Sequence changes in an antibody Fv against a MYND-type domain-containing protein

Target, a MYND-type domain-containing protein from Agaricomycetidae: MGKITDAEEQLKKAVSVRMENGPAYDAAVSVENLGQVHEVKGDLEEARRVRLSHPADIMVCGNYDCPGETFDRSQLLACSGCQSAFYCGRACQVKDWRARHKTFCKKRT

Starting Fv: VH: EVKLEESGGGLVQPGGSMKLSCAASGFSLSKILVDWVRQSPEKGLEWVAEIDRKAFNYATNYAESVKGRFTISRDDSRSVVYLQMNNLKPEDTGIYYCTGVDFRYWGQGTTLTVSS VL: DIVLTQSPASLAVSLGQRATISCRASESVTLGLLIFLNWFQQKAGQPPKFLIYAASNLQSGVPARFSGSGSGTDFSLIIHPVEEDDTAVYFCQQATLESITFGGGTKLEIK

Modelled complex:
Amino acid sequence: MGKITDAEEQLKKAVSVRMENGPAYDAAVSVENLGQVHEVKGDLEEARRVRLSHPADIMVCGNYDCPGETFDRSQLLACSGCQSAFYCGRACQVKDWRARHKTFCKKRT
Amino acid sequence: EVKLEESGGGLVQPGGSMKLSCAASGFSLSKILVDWVRQSPEKGLEWVAEIDRKAFNYATNYAESVKGRFTISRDDSRSVVYLQMNNLKPEDTGIYYCTGVDFRYWGQGTTLTVSS
Amino acid sequence: DIVLTQSPASLAVSLGQRATISCRASESVTLGLLIFLNWFQQKAGQPPKFLIYAASNLQSGVPARFSGSGSGTDFSLIIHPVEEDDTAVYFCQQATLESITFGGGTKLEIK
Repeated sequence: MGKITDAEEQLKKAVSVRMENGPAYDAAVSVENLGQVHEVKGDLEEARRVRLSHPADIMVCGNYDCPGETFDRSQLLACSGCQSAFYCGRACQVKDWRARHKTFCKKRT
Repeated sequence: EVKLEESGGGLVQPGGSMKLSCAASGFSLSKILVDWVRQSPEKGLEWVAEIDRKAFNYATNYAESVKGRFTISRDDSRSVVYLQMNNLKPEDTGIYYCTGVDFRYWGQGTTLTVSS
Repeated sequence: DIVLTQSPASLAVSLGQRATISCRASESVTLGLLIFLNWFQQKAGQPPKFLIYAASNLQSGVPARFSGSGSGTDFSLIIHPVEEDDTAVYFCQQATLESITFGGGTKLEIK
């Protein structure tokens, strides 16, 4: 609990600083990392809100191994289960599912 | 405005060759995987080929029915994807569409007719 | 490859009524909660238009009278109430990593 709370607070600070001063890519990576923290906490609605709450034209793919490109929301596919994680294509979606996301995903109601 | 436009179709004899083009405007082609899909009355909609982005080493995949005869390629600086079609058969006849962003955007299609 | 069988091949429906279109896959098109089954609409002289992804999620701009359901191998597209503008051919599609295939289509007519 304390380690996750500390990570969340540090990521919120990183998002805030990078949105004001840093490159848009670094801000998008920080936002995605914060979304993943909320997944670990089991809060998929907050993970979705965080990933969508910043300027939507600079996002990153949810697959960690994806080459470092940026996307706008219209170029990404939402996870069909929870609709809270976003991917640049089906290959990245399946890769992240097997490696990580299947542990946290729940059908959205 | 995102737009895809195919060109290069026409009439060709069996055994012949044809090269189709798909031009993109209104967005960066370099950030999307592009598919070719064809449609005929006999077979309906058939996926033909795909080509991924530079970040994925331009990986390609082909339907079994066209492997060895068709080659998909791209030129991101010109915002164009190509489909080179060799040793054409009557069953290759149809309307050819390029499509992107997991089939969300489609061009209007270009017609290929393979007939003697 | 995964074969998608649509039924019926065609149907005629009165304005305001319900149209139901079936798609059956020869093997499962799911991976856990992920569903790789989509629906398209094609009007005469036009390319296919994306309607529904992952069996039940409406693409942006698609009217709420369209809905989809199903899992595993059995899927349905429902249009209720049917309007004049819905005259088209409807296709299901599966897009797993191994293959991409389309159903044979269902022609909807308004009588």

All structures and binding outcomes here are computed predictions, not assay measurements. Numbering is sequential along each chain. Antibody residues are marked VH or VL, and unmarked residues belong to the target.

In the starting model, VH meets the target at Pro67, Glu69, Thr70 and Gln75, and VH Asp102 forms a salt bridge with Arg90. VL covers a helical surface bearing Gln93, Val94 and Trp97, together with the loop around Ser80. Each variant is built on, and compared with, the current lead.

1. VH lysine 31, hydrogen-bonded to the Thr70 backbone, is changed to arginine, and VL framework tyrosine 53, which grazes Ala78, to glutamate. Predicted binding is improved, and both changes are kept. VH Arg31 retains the backbone bond and adds another to Thr70, while VL Glu53 makes only marginal contact. The branched guanidinium group may help, but neither change is isolated.

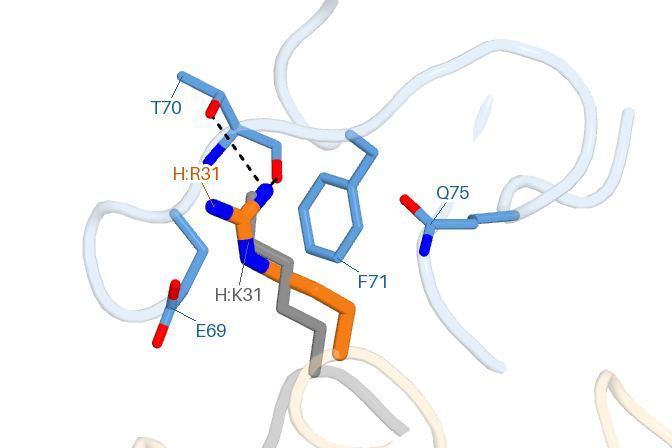
VH lysine 31 (gray) to arginine (orange), with target Glu69, Thr70, Phe71 and Gln75 in blue. Dashes in these pictures mark polar contacts in a single prediction; the text follows the consensus of the predictions, so the two can differ.

2. VH alanine 55, against Pro67, is changed to serine, and VL asparagine 57, bonded to the Ser80 backbone, to tyrosine. This variant is expected to be a much stronger binder and becomes the current lead. VH Ser55 hydrogen-bonds to Glu69, which also gains a salt bridge from VH Arg53. VL Tyr57 lies against Gln83 and bonds to the Gly81 and Arg108 backbones. Both new hydroxyls plausibly contribute.

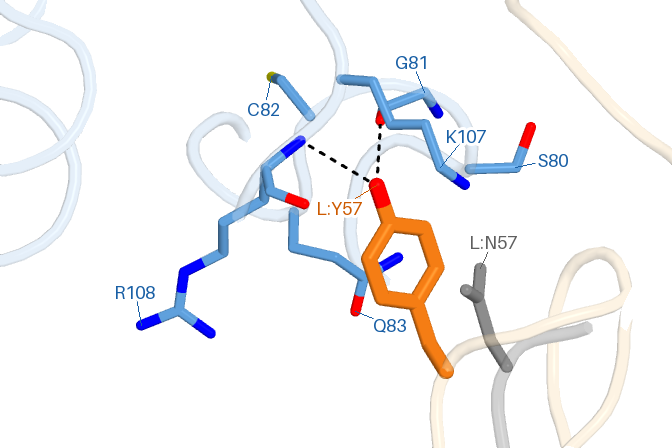
VL asparagine 57 to tyrosine, beside target Gly81, Gln83 and Arg108.

3. VH phenylalanine 27, near Ser74 and Gln75, is changed to aspartate, VL leucine 31 to alanine, and VL leucine 34 to asparagine. Both leucines touch Trp97, the latter also Gln93. Predicted binding is greatly reduced. No reliable complex emerges, perhaps because Trp97 loses its hydrophobic cover.

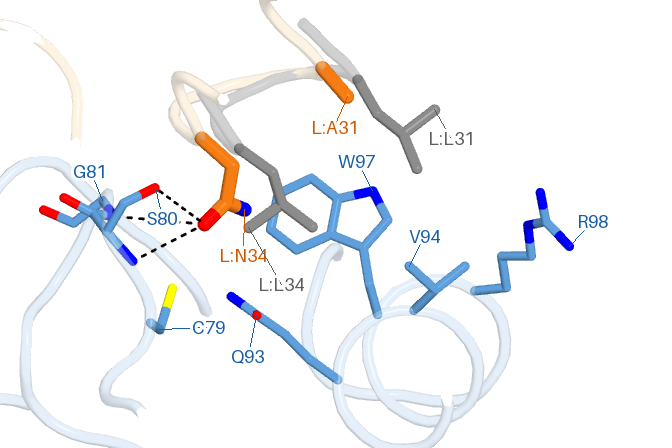
VL leucine 34 to asparagine and leucine 31 to alanine, around target Gln93 and Trp97.

4. VH aspartate 102, paired with Arg90, is changed to tyrosine; VL leucine 31, on Trp97, to phenylalanine; and VL serine 56, bonded to Lys107, to lysine. The predicted effect is strongly negative. The Fv cannot be placed with confidence; removing a salt bridge and putting positive charge near Lys107 are possible causes.

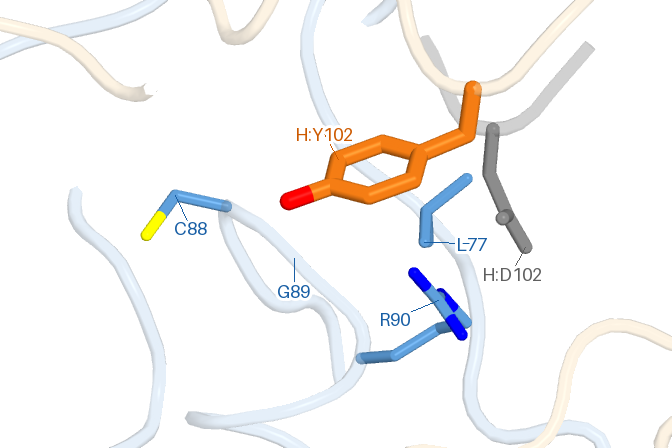
VH aspartate 102 to tyrosine, near target Leu77 and Arg90.

5. VH arginine 31, now contacting Glu69, Thr70, Phe71 and Gln75, is changed to asparagine, and VH valine 101, on Gln75, to leucine. This is a much poorer predicted binder. VH Leu101 adds contact with Leu77, but VH Asn31 keeps only Phe71, probably lacking the reach and charge for Glu69.

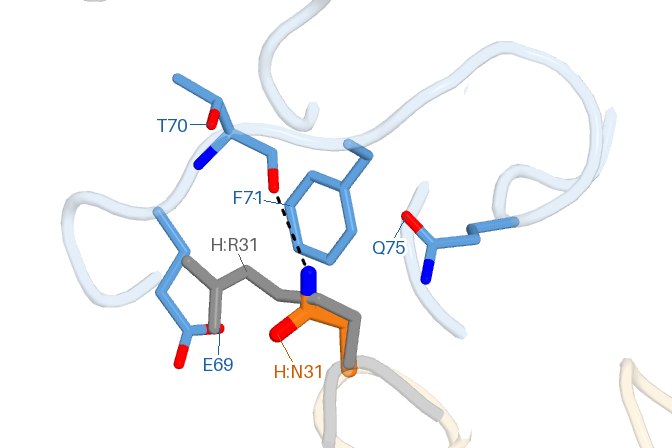
VH arginine 31 to asparagine, with target Glu69 and Phe71.

6. VH arginine 104, skimming Leu77, is changed to leucine, and VL alanine 54, against Ser80, to aspartate. Predicted binding is sharply reduced. VH Leu104 has no stable contact, and VL Asp54 stays against Ser80, where partly burying an unpaired charge may be costly.

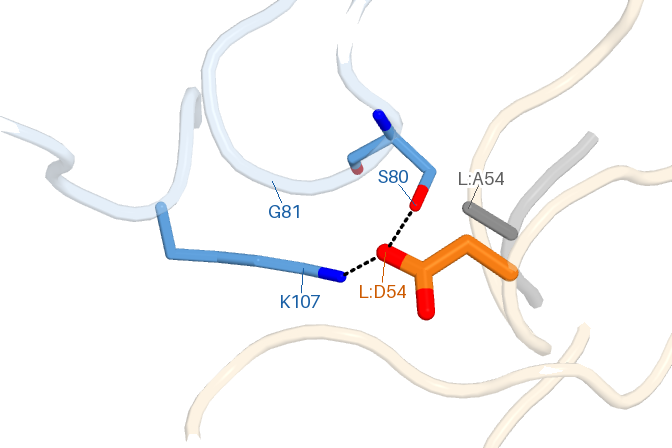
VL alanine 54 to aspartate, beside target Ser80 and Gly81.

7. VL glutamate 53, loosely adjoining Ala78, Ser80 and Gln83, is changed to tyrosine, and VL leucine 97, on Arg90, Ala91 and Val94, to proline. A weaker binder is expected. VL Tyr53 bonds to the Ala78 backbone, but VL Pro97 touches only Val94 here, and that lost packing may outweigh the gain.

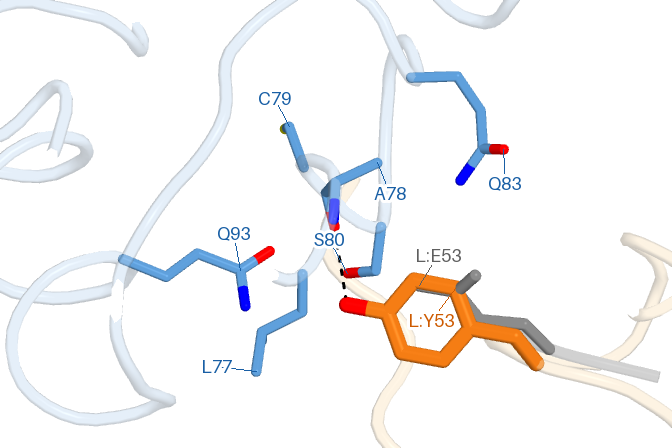
VL glutamate 53 to tyrosine, near target Ala78 and Ser80.

8. VH phenylalanine 27, near Gln75, is changed to tyrosine; VH serine 28, whose backbone bonds to Gln75, to valine; and VH serine 55, contacting Pro67 and Glu69, to glycine. The predicted effect is negative. VH Tyr27 rests on Gln75, but both serines' hydrogen bonds and the VH Arg31 salt bridge disappear, suggesting that these polar links matter.

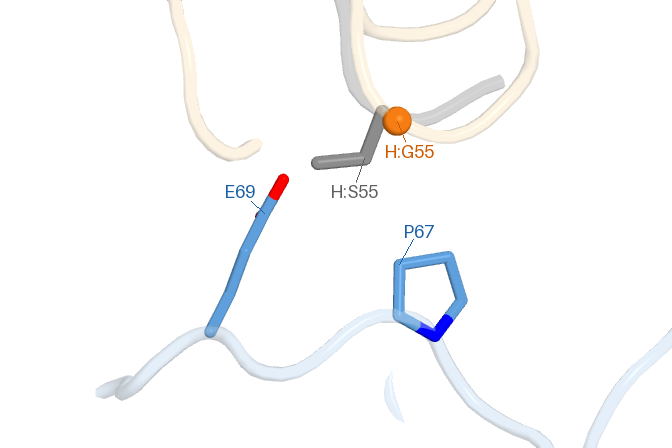
VH serine 55 to glycine, with target Pro67 and Glu69.

9. VH serine 28 is changed to glutamine and VH valine 101 to phenylalanine; both original residues contact Gln75. Predicted binding is much reduced. VH Phe101 reaches Ser74 as well, but VH Gln28 disengages and VH Arg31 loses Glu69 and Phe71. The added bulk may displace CDR-H1.

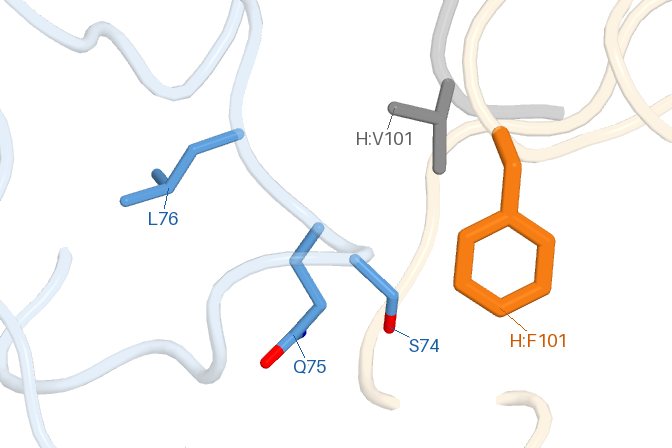
VH valine 101 to phenylalanine, beside target Ser74 and Gln75.

10. VL leucine 34, on Gln93 and Trp97, is changed to tyrosine, and VL serine 56, bonded to Lys107, to aspartate. The variant is expected to be a far weaker binder. VL Tyr34 adds Cys79 and Val94, and VL Asp56 pairs with Lys107, but hydrogen bonds to Ser80 and Gly81 vanish. The ring may push that target loop away.

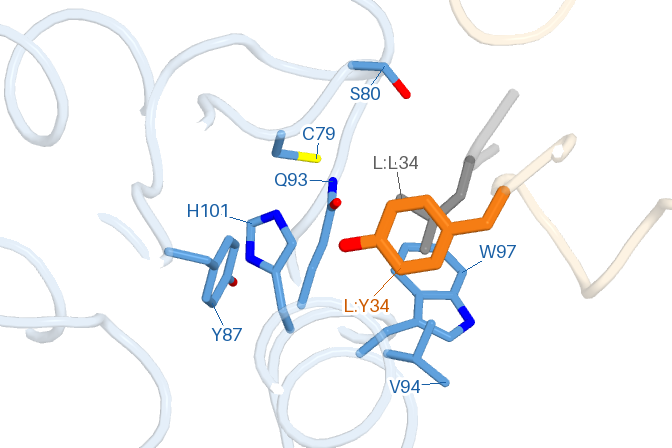
VL leucine 34 to tyrosine, among target Cys79, Gln93 and Trp97.

11. VH phenylalanine 27, brushing Ser74 and Gln75, is changed to lysine, and VL alanine 95, whose backbone bonds to Arg90, to aspartate. Predicted binding is essentially unchanged, and the current lead stands. VH Lys27 forms a salt bridge with Asp72, possibly offset by lost hydrogen bonds to Arg90 and Gln75.

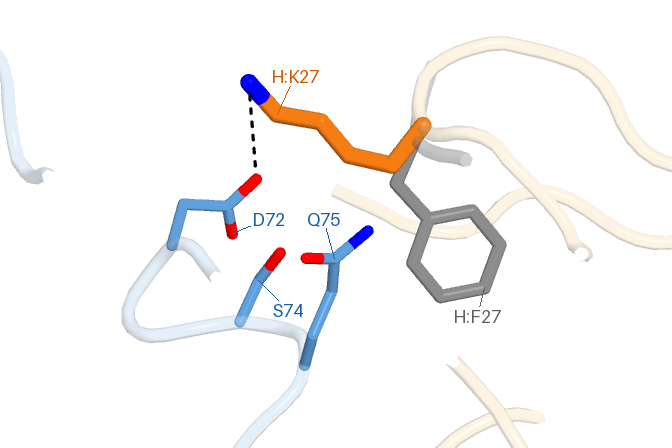
VH phenylalanine 27 to lysine, near target Asp72 and Gln75.

12. VL glycine 32, grazing Trp97, is changed to serine; VL leucine 34, on Gln93 and Trp97, to valine; and VL tyrosine 57, spanning Gly81, Gln83 and Arg108, to histidine. The result is a far poorer predicted binder. Its placement is uncertain, though the shorter valine and histidine may fail to reach their partners.

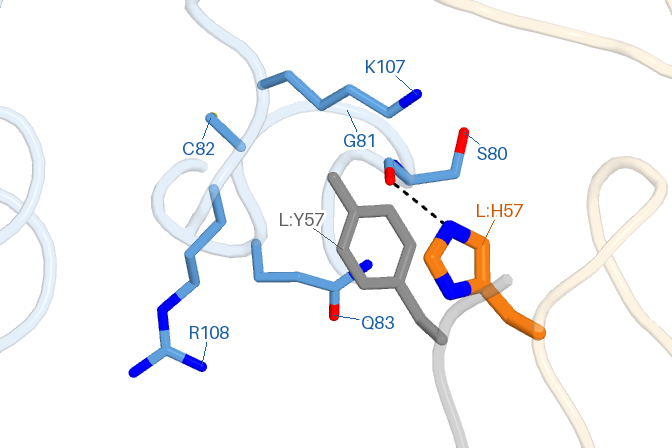
VL tyrosine 57 to histidine, with target Gly81, Gln83 and Arg108.

13. VH arginine 31, paired with Glu69, is changed to lysine; VL leucine 31, on Trp97, to valine; and VL leucine 97, on Arg90, Ala91 and Val94, to proline. Predicted binding is reduced. VL Val31 still touches Trp97, but VH Lys31 misses Glu69 despite its charge, and VL Pro97 keeps only Val94. Either loss could contribute.

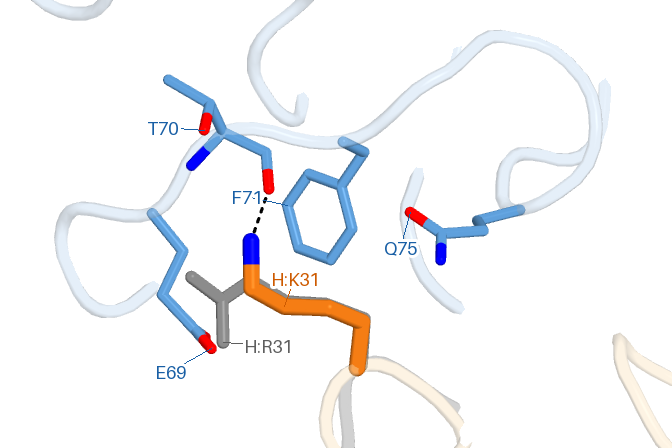
VH arginine 31 to lysine, beside target Glu69 and Thr70.

14. VH phenylalanine 103, grazing Arg90, is changed to serine; VL leucine 33, on Trp97, Cys105 and Lys106, to glutamine; and VL leucine 97, on Arg90, Ala91 and Val94, to proline. The predicted effect is positive, and all three changes are kept. VL Gln33 hydrogen-bonds to Trp97 and the Lys102 and Cys105 backbones. VL Pro97 retains all three neighbours this time, while VH Ser103 has no lasting contact. The glutamine amide is a plausible, though unisolated, source of the gain.

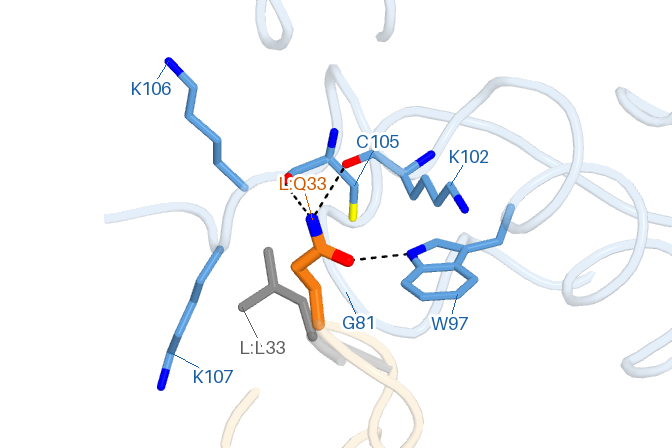
VL leucine 33 to glutamine, among target Trp97, Lys102 and Cys105.

15. VH arginine 53, contacting Glu69, Phe71 and Cys88, is changed to threonine, and VL tyrosine 57, bonded to Gly81 and Arg108, to glutamine. A much weaker binder is expected. VH Thr53 loses contact and VL Gln57 touches only Gln83, which probably loosens both chains' hold.

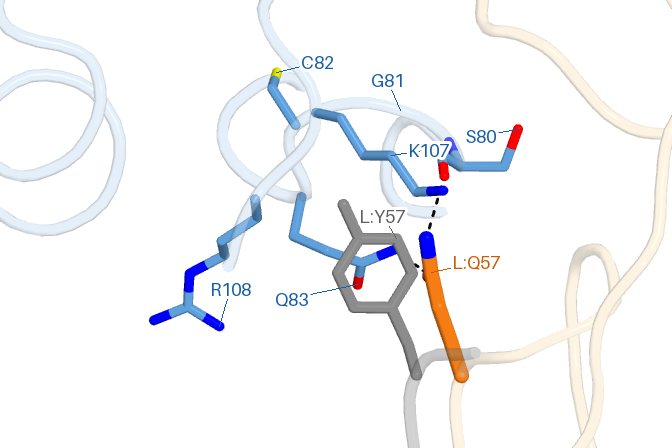
VL tyrosine 57 to glutamine, near target Gly81, Gln83 and Arg108.

16. VH arginine 53, paired with Glu69, is changed to leucine, and VL leucine 34, on Gln93 and Trp97, to tyrosine. Predicted binding is greatly reduced. No dependable structure results; leucine cannot form the salt bridge, and tyrosine may crowd its site.

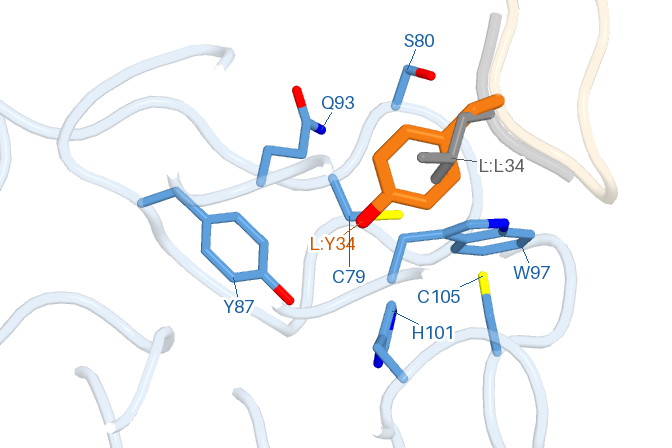
VL leucine 34 to tyrosine, with target Ser80, Gln93 and Trp97.

17. VH arginine 31, bonded to Glu69 and Thr70, is changed to leucine, and VL leucine 34, on Gln93 and Trp97, to histidine. The predicted effect is strongly negative. The binding geometry is unresolved, so lost charge pairing and a poorer fit at Trp97 remain inferences.

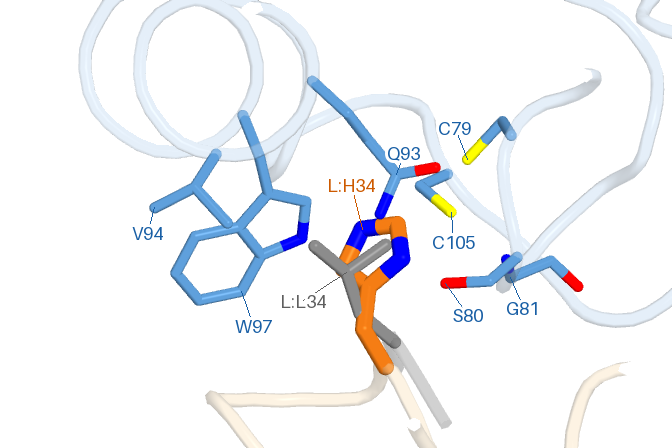
VL leucine 34 to histidine, overlaid on the current lead's pose beside target Gln93 and Trp97.

Variant 14 is the best overall, a far better predicted binder than the starting Fv, with a confidently modelled interface. It carries VH Arg31, VH Ser55, VH Ser103, VL Gln33, VL Glu53, VL Tyr57 and VL Pro97.

Final Fv: VH: EVKLEESGGGLVQPGGSMKLSCAASGFSLSRILVDWVRQSPEKGLEWVAEIDRKSFNYATNYAESVKGRFTISRDDSRSVVYLQMNNLKPEDTGIYYCTGVDSRYWGQGTTLTVSS VL: DIVLTQSPASLAVSLGQRATISCRASESVTLGQLIFLNWFQQKAGQPPKFLIEAASYLQSGVPARFSGSGSGTDFSLIIHPVEEDDTAVYFCQQATPESITFGGGTKLEIK

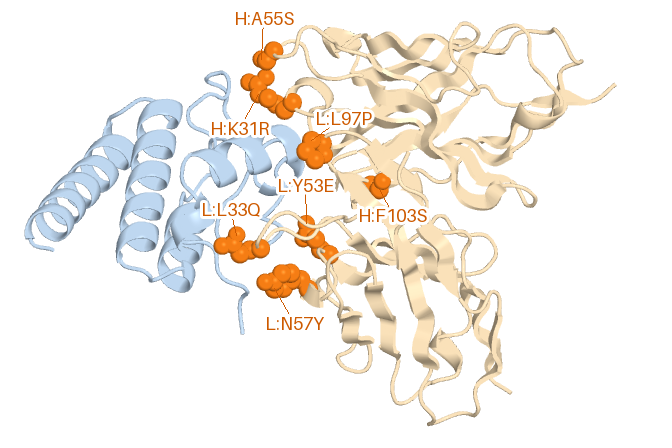
The final complex, with the target pale blue, the Fv pale orange and the changed side chains as orange spheres.

The predictions favor the following pattern, although changes come in groups and individual roles are inferred. Glu69 is best served by long, positive arginines at VH 31 and VH 53 and a small hydroxyl at VH 55. Arg90 takes acidic partners, VH Asp102 and, in the final model, VL Glu53. Trp97 suits leucines at VL 31 and VL 34, with an amide at VL 33 to bond to nearby backbone. Along the Ser80 loop and the target's C-terminal end, the models favor small, neutral residues at VL 54 and VL 56 and tyrosine at VL 57. They disfavor shortening the two arginines or that tyrosine, enlarging VH Val101, and replacing VL Leu34 with smaller, polar or aromatic residues. A new contact brings little predicted benefit when it costs established bonds to Glu69 or the Ser80 loop.